# Reshaping a nanobody's interface with a BrnT toxin

The starting design is a nanobody that lies across a helix, several strands and a serine-rich loop of its target, a BrnT family toxin from Mycobacteriaceae. All structures and binding effects described here are computed, not measured.

Target sequence: MAMIWDTDRDEHLARHGVTIAQAEEALADPDRVVFIPDYKSKSGRSIRTIGFSSSFGDVLAVFTVQFEGDVYGLTAFRADKRDRGHYIEGGY

Starting nanobody: DVQLVESGGGLVQAGGSLRLSCAASGFIPNVIIEYWGRQAPGKGREWVSDIIVDLGGTYYASSVKGRFTISRDNAKNTLYLQMNNLKPEDTALYYCVKEAFAGGRFQHVWGQGTQVTVSS

Co-folded model of the target and the binder:
């Protein structure tokens, strides 16, 4: 299972003020909170990960999808109040 | 081939408002992100706003934040851009893009654009 960012994802994330490296820090956060599927996903395929990125300096929401054994990055942005609450509560 | 058709452009005085629409000629499966871009005469393309369709988030370029609102009507499968307090520097060809993820890759469907001209 590999994490894949298509060629246009760095430009897309930059529109949200996030780098791929920052999104990957949040995905690797041992205290991350994961929704499979994302609670807002109408397709039922998106995964929401809420994790801290040290280089970003805050909690991010990172969105991925699995396809044929690989994980693809879709988008990321600074966690909103709801997702920040999930992150805090996910610590117990 | 599915095509995106923008409408609602035109000539407007500074301070005015326009509402752009983007409709698809057919069904596009697995759309994840929809966005508006613009291209002013003699300049490169500039991203304006996106909506993360499956997830609900909206984002704006700093130059339009607070003045433009992206939205969509899920029943009509139509993307909108409400543009308020328009300025001459908003003059551009506005186009919509839909990004879908299928078969392990992102696919993009482009509109041809609608002209917005803001007079001082």
């Amino acid at each position: 299972m590999a994490m894949i960012w298509d060629t246009d994802r760095d430009e897309h994330l930059a529109r949200h003020g996030v780098t791929i490296a920052q999104a990957e820090e949040a995905l690797a956060d041992p205290d991350r909170v994961v929704f499979i599927p994302d609670y807002k996903s109408k397709s039922g395929r998106s995964i929401r990960t809420i994790g801290f990125s040290s280089s970003f300096g805050d909690v991010l929401a990172v969105f991925t999808v699995q396809f044929e054994g690989d994980v693809y990055g879709l988008t990321a942005f600074r966690a909103d109040k709801r997702d920040r609450g999930h992150y805090i509560e996910g610590g117990y | 081939d599915v095509q995106l058709v923008e409408s609602g452009g035109g000539l407007v005085q500074a301070g005015g408002s326009l509402r752009l629409s983007c409709a698809a000629s057919g069904f596009i499966p697995n759309v994840i992100i929809e966005y508006w871009g613009r291209q002013a005469p003699g300049k490169g393309r500039e991203w304006v706003s996106d909506i993360i369709v499956d997830l609900g988030g909206t984002y704006y370029a700093s130059s339009v934040k607070g003045r433009f609102t992206i939205s969509r009507d899920n029943a009509k499968n139509t993307l909108y851009l409400q543009m308020n307090n328009l300025k001459p520097e908003d003059t551009a060809l506005y186009y919509c893009v839909k990004e879908a993820f299928a078969g392990g890759r992102f696919q993009h469907v482009w509109g041809q654009g609608t002209q917005v001209t803001v007079s001082s």

Numbering is sequential along each chain, with no antibody scheme. In CDR1, Ile32 and Ile33 rest on target Leu74 and His12. CDR2 spans the target surface from His16 past Phe77 and Phe63 to the loop around Ser41. CDR3 covers target Val65 and Tyr72 and reaches a charged patch formed by Asp6, Asp8 and Arg9.

Each candidate is built on the best design so far, called the working design, and compared with it. Edits always refer to the binder.

## 1. D50H/G104W

Asp50 in CDR2 hydrogen-bonds to target His16, while Gly104 in CDR3 grazes target Phe67 and Tyr72. D50H/G104W is predicted to disfavor complex formation, so the starting design stays. No reliable pose emerges. Either larger side chain could crowd the interface, but their effects cannot be separated.

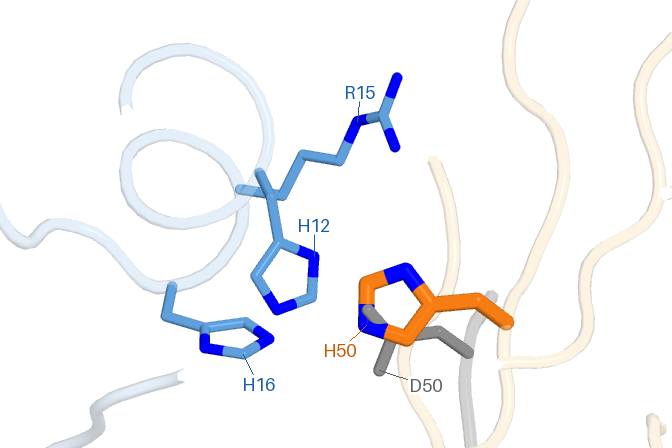
D50H beside target His12, Arg15 and His16, with the old side chain gray, the new one orange and target residues blue. Dashes in these pictures mark polar contacts in a single prediction; some don't hold up in repeat predictions, and the text doesn't count them.

## 2. Y35I/D54H

Tyr35 in CDR1 brushes target Arg15. Asp54 in CDR2 hydrogen-bonds to target Ser41, Ser43 and Ser46, and to the backbone of Lys42 and Ser43. The binder with Y35I/D54H is expected to bind less avidly than the working design. Its placement is uncertain. Disrupted loop bonds are a plausible cause, though neither edit is isolated.

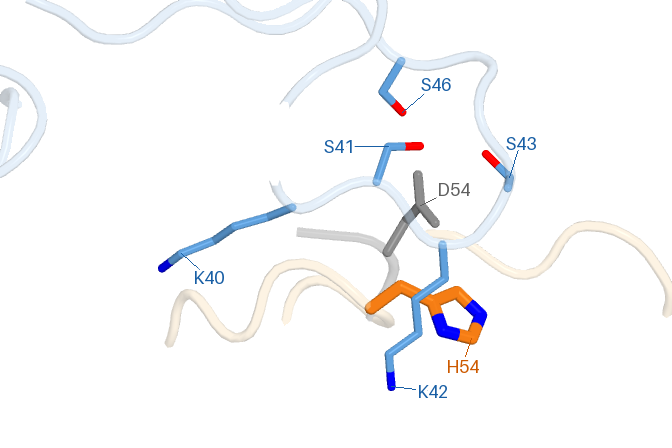
D54H laid onto the earlier pose, with target Lys40 to Ser43 and Ser46.

## 3. F101L

Phe101 in CDR3 lies against target Val65 and Tyr72. The prediction is that F101L greatly strengthens binding, and this candidate becomes the working design.

Leu101 keeps target Tyr72 and trades Val65 for Phe67. Binder Asn30 also reaches target Phe67 and binder Leu55 meets target Lys40, while the contacts from binder Asp50 to target His16 and from binder Ile52 to target Thr75 lapse. A smaller hydrophobic side chain may let the nanobody settle better against this aromatic patch.

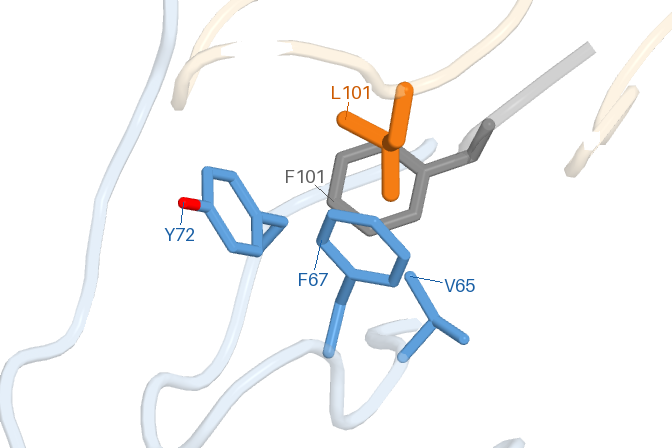
F101L with target Val65, Phe67 and Tyr72.

## 4. D54G

Binder Asp54 nestles against the target's serine loop, bonding through both side chain and backbone. D54G is predicted to strongly disfavor complex formation. No dependable pose is available, but glycine removes every side-chain hydrogen bond and may also loosen CDR2.

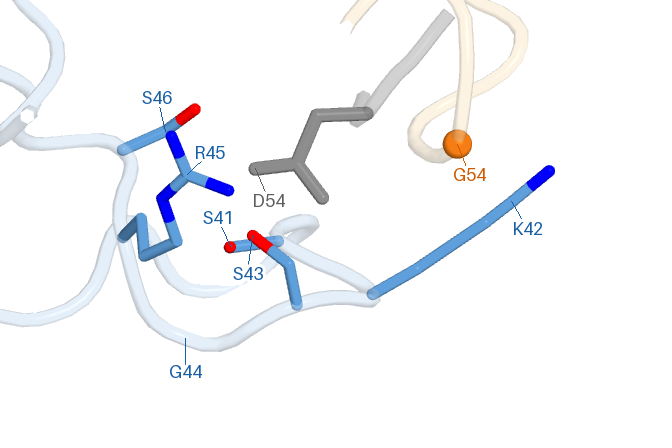
D54G laid onto the earlier pose, with target Ser41 to Ser46.

## 5. L55I/G57E

In CDR2, Leu55 touches target Asp38, Lys40, Ser41, Ser46 and Phe63, whereas Gly57 has no steady partner. The binder with L55I/G57E is expected to bind far more avidly, and both edits are carried forward.

Ile55 keeps all those contacts except Ser46. Glu57 forms salt bridges with target Lys40 and Arg48 and lies across Phe63 and Phe77, although it also approaches the like-charged Asp80. Binder Ile52 and Phe106 pick up target Phe63 and Asp8, respectively. The new charge pairing is an attractive explanation, but the gain belongs to the two edits together.

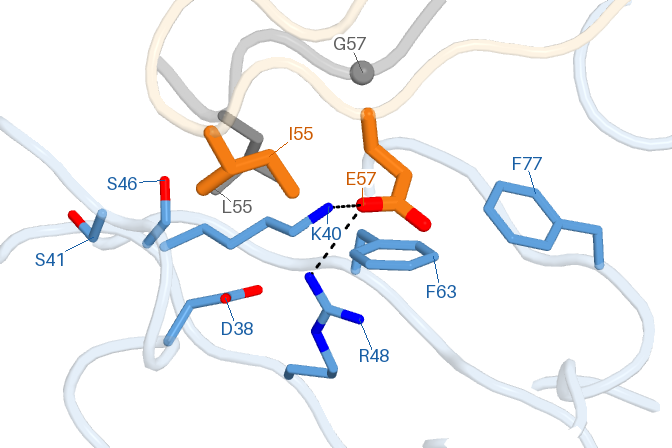
L55I/G57E with target Asp38, Lys40, Arg48, Phe63 and Phe77.

## 6. D54E

Binder Asp54 holds the three serines of the target loop, and D54E lengthens it by one methylene. The modelling suggests that this sharply weakens binding.

Glu54 still bonds to all three serines, and binder Gly104 gains a backbone bond to target Tyr72. However, binder Ile55 loses target Asp38 and Lys40, and binder Ile52 loses target Phe63. The extra length probably displaces its neighbors, so conserving charge appears insufficient.

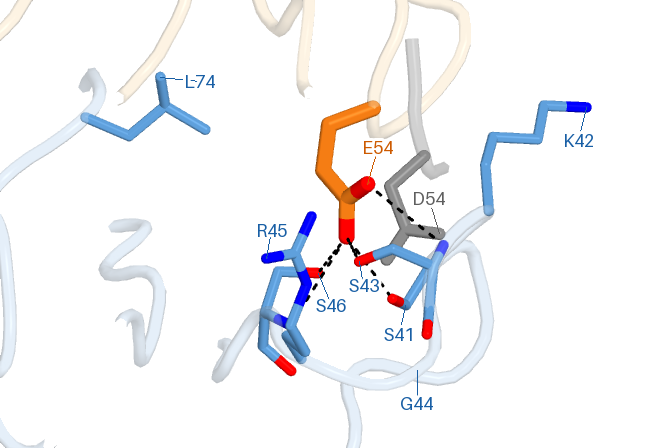
D54E with target Ser41 to Ser46 and Leu74.

## 7. D54L

This edit swaps the serine-bonding Asp54 for a nonpolar residue of similar shape. D54L is predicted to heavily disfavor complex formation. Leu54 only skims the target loop, and binder Glu57 slips off target Phe77. The likely problem is that leucine's side chain cannot accept hydrogen bonds.

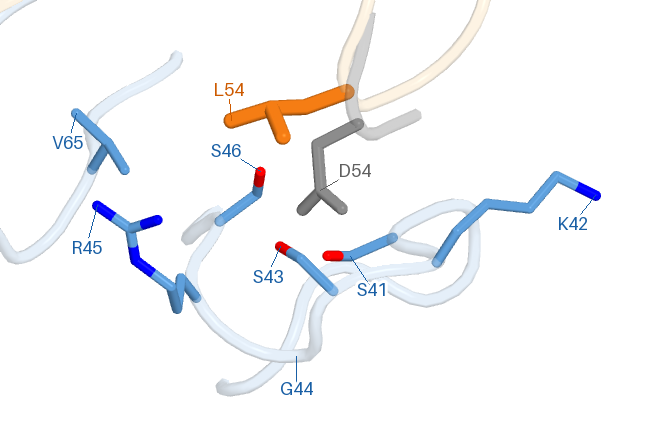
D54L with target Ser41 to Ser46 and Val65.

## 8. Y35T

In the working design, binder Tyr35 now leans on target Arg15 and hydrogen-bonds to it. The binder with Y35T is expected to bind about as avidly, and the edit is not kept. Thr35 hardly reaches that arginine, and binder Glu57 moves away from target Phe77 and Asp80. The tyrosine's contacts apparently contribute little overall.

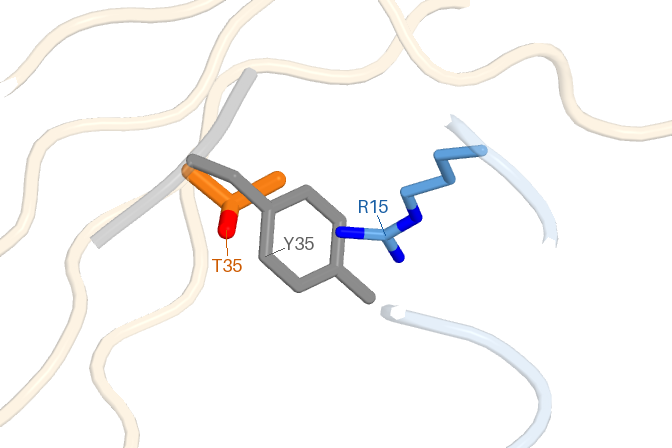
Y35T with target Arg15.

## 9. D54A

D54A trims Asp54 to a methyl group, removing the carboxylate that engages the target serines. The prediction is much weaker binding. The pose is unresolved, but alanine is less flexible than glycine, so lost hydrogen bonds explain both substitutions better than a loosened backbone does.

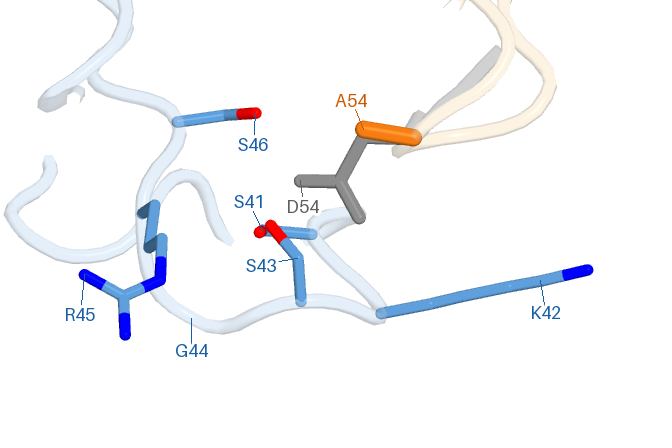
D54A with target Ser41 to Ser46.

## 10. E99D

Glu99 in CDR3 forms a salt bridge with target Arg9, close to the like-charged Asp8. E99D is predicted to strongly disfavor complex formation.

Asp99 retains both relationships, yet binder Tyr35 and Phe106 lose their packing against target Arg15 and Asp8. A shorter side chain may keep the bridge only by shifting the binder, though the contacts do not fully explain so large a penalty.

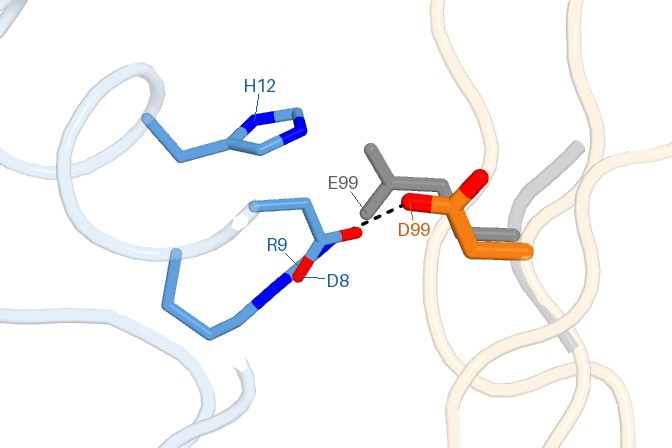
E99D with target Asp8, Arg9 and His12.

## 11. F106Y

Phe106 in CDR3 sits among target Asp6, Asp8, Arg9 and Leu74, its backbone bonded to Asp6. The binder with F106Y is expected to bind less avidly. Tyr106 preserves these contacts and adds a hydrogen bond to the backbone of target Gly73. Nothing there explains the loss, but stripping water from the hydroxyl may cost more than the bond returns.

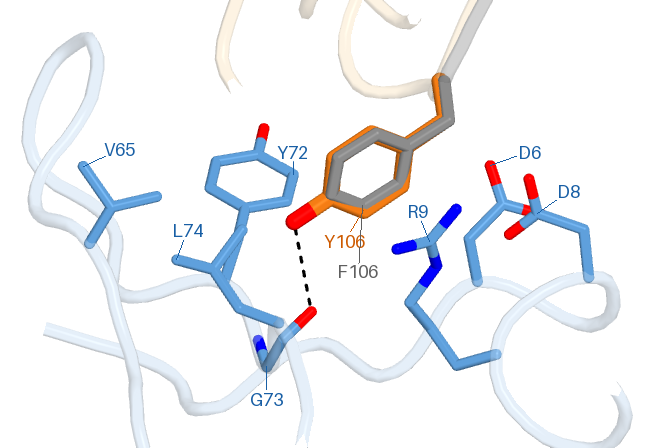
F106Y with target Asp6, Asp8, Arg9, Gly73 and Leu74.

## 12. E99D/R105N

In CDR3, Glu99 pairs with target Arg9 and Arg105 with target Asp6. The modelling suggests that E99D/R105N greatly weakens binding. Asp99 keeps its salt bridge, while Asn105 scarcely meets target Asp6. Because E99D alone already carries a large penalty, the value of Arg105 remains unclear.

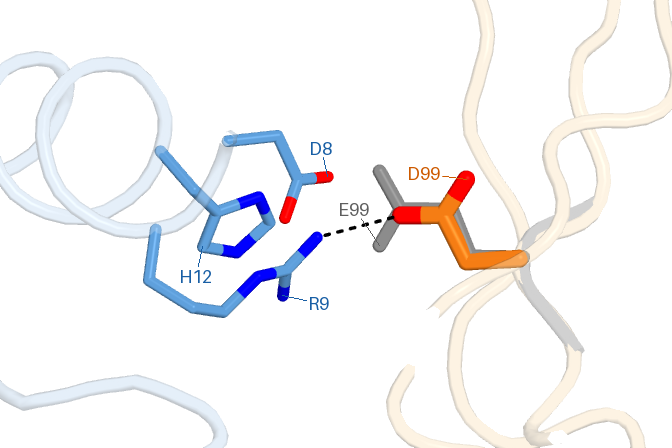
E99D from the paired edit, with target Asp8, Arg9 and His12.

## 13. G104Y

Binder Gly104 makes only glancing contact with target Tyr72. G104Y is predicted to leave complex formation essentially unaffected, so glycine stays. Tyr104 rests against target Ile4, suggesting that there is room for a ring but little reward for adding one.

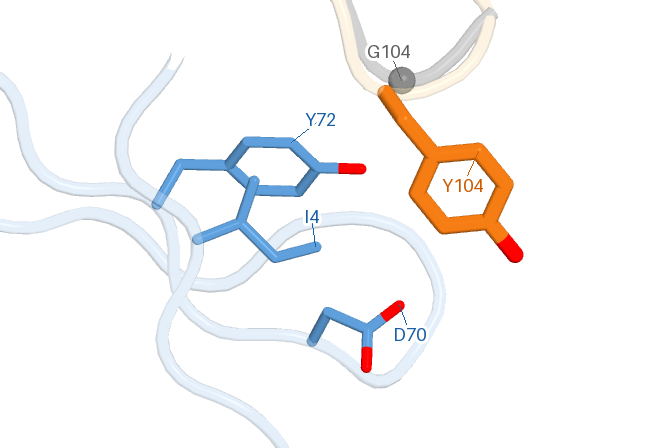
G104Y with target Ile4, Asp70 and Tyr72.

## 14. I52T

Ile52 in CDR2 presses against target Phe63. The prediction is that I52T strengthens binding, and it joins the working design.

Thr52 lightly touches target Leu74 and Thr75, and binder Glu57 is no longer close to target Asp80. A smaller residue may let CDR2 relax away from that repulsion. This is tentative, since the same repulsion vanishes with Y35T without a net benefit.

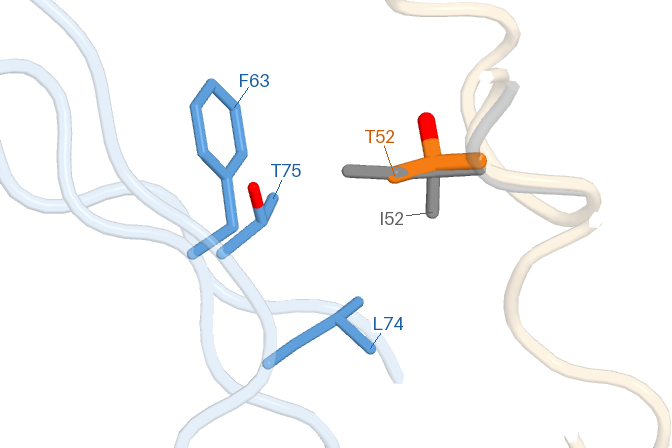
I52T with target Phe63, Leu74 and Thr75.

## 15. E57P

Binder Glu57 bridges to target Lys40 and Arg48 while covering Phe63 and Phe77. E57P is predicted to strongly disfavor complex formation. Of these partners, Pro57 retains only Phe77, and binder Tyr35, Trp47 and Phe106 each lose a contact. The missing salt bridges probably matter, although proline may also distort the loop.

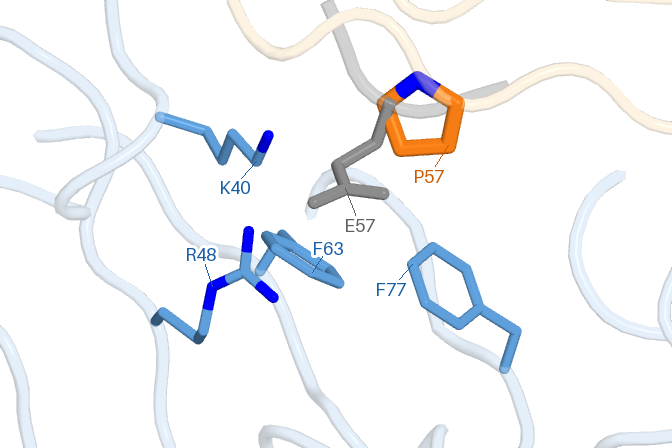
E57P with target Lys40, Arg48, Phe63 and Phe77.

## 16. D54L alongside Thr52

Binder Asp54 makes the same bonds to the target's serine loop now that Thr52 is present. The binder with D54L is expected to bind far less avidly than the working design. Leu54 keeps only a backbone-to-backbone bond with target Lys42, while binder Ile55 and Glu57 lose target Asp38 and Phe63, respectively. The loop still seems to require aspartate.

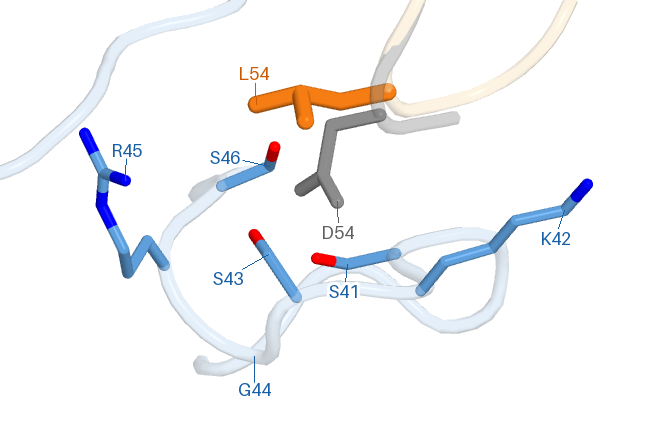
D54L with target Ser41 to Ser46.

## 17. H108R

His108 in CDR3 hydrogen-bonds to target Asp8. The modelling suggests that H108R weakens binding.

Arg108 forms a salt bridge with that aspartate but also approaches target Arg9. Elsewhere, binder Asn30 gains a bond to target Arg45, and binder Tyr35 loses its packing against target Arg15. With opposite charges side by side on the target, repulsion may outweigh the new attraction.

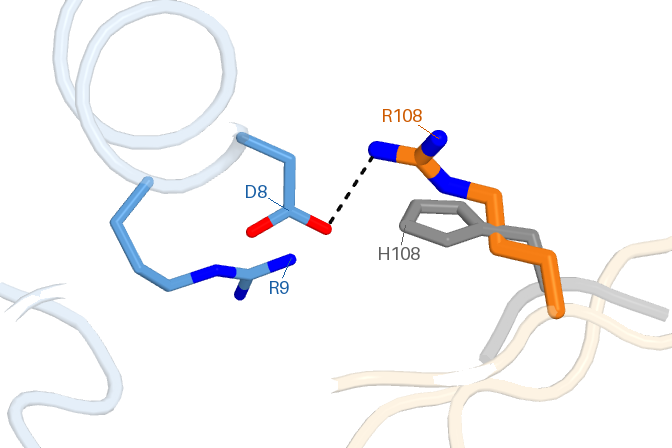
H108R with target Asp8 and Arg9.

## 18. F106R

The ring of binder Phe106 touches target Asp6, Asp8, Arg9 and Leu74. F106R is predicted to disfavor complex formation. Arg106 bridges to both target aspartates and bonds to the Gly73 backbone, but gives up Leu74 and sits near the positive Arg9. Together with F106Y, this suggests that the site prefers a nonpolar ring despite its charged surroundings.

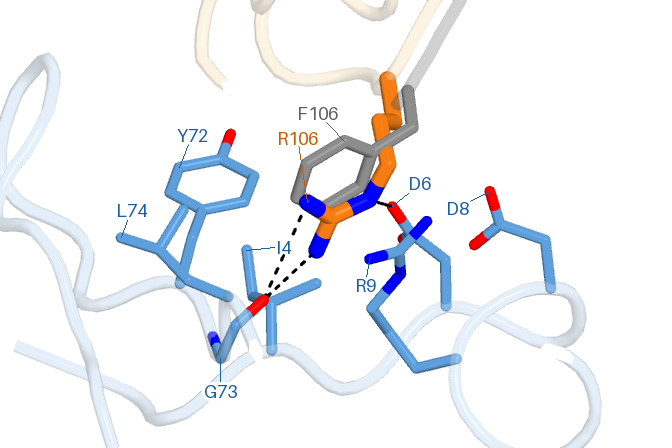
F106R with target Asp6, Asp8, Arg9, Gly73 and Leu74.

## 19. D54L/H108K

Binder Asp54 engages the target's serine loop, and binder His108 bonds to target Asp8. The prediction is that D54L/H108K greatly weakens binding. The candidate cannot be placed reliably. D54L alone could account for the loss, leaving the effect of lysine unknown.

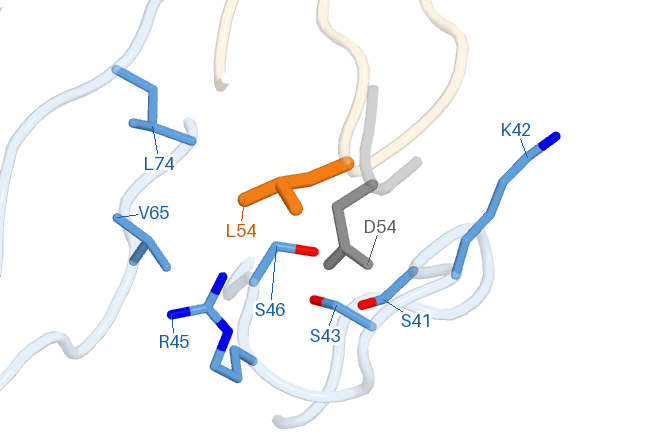
D54L with target Ser41, Lys42, Ser43, Ser46, Val65 and Leu74.

## The final design and what the target favors

The best design carries I52T/L55I/G57E/F101L. It has a confidently modelled interface and is predicted to bind far better than the start.

Final nanobody: DVQLVESGGGLVQAGGSLRLSCAASGFIPNVIIEYWGRQAPGKGREWVSDITVDIGETYYASSVKGRFTISRDNAKNTLYLQMNNLKPEDTALYYCVKEALAGGRFQHVWGQGTQVTVSS

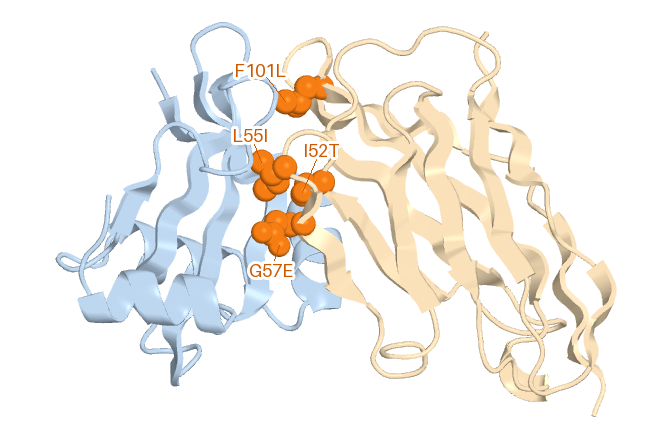
The final complex, with the target pale blue, the binder pale orange and side chains that differ from the start as orange spheres.

In CDR2, the predictions favor Asp54, whose short carboxylate fits the target's serine loop. Glycine, alanine, leucine and even glutamate all fare much worse. They also favor Ile55 together with Glu57, which meets target Lys40 and Arg48, and the smaller threonine over isoleucine at position 52. Proline at 57 is best avoided.

In CDR3, they favor leucine over phenylalanine at 101, against target Phe67 and Tyr72. The target's charged patch appears best served by the reach of Glu99, the nonpolar ring of Phe106 and the hydrogen bond of His108. Binder positions 35 and 104 look more tolerant. The edits to avoid are those that shorten Glu99, add polar groups at 106 or put arginine beside target Arg9, even when the modelled structure shows an extra bond.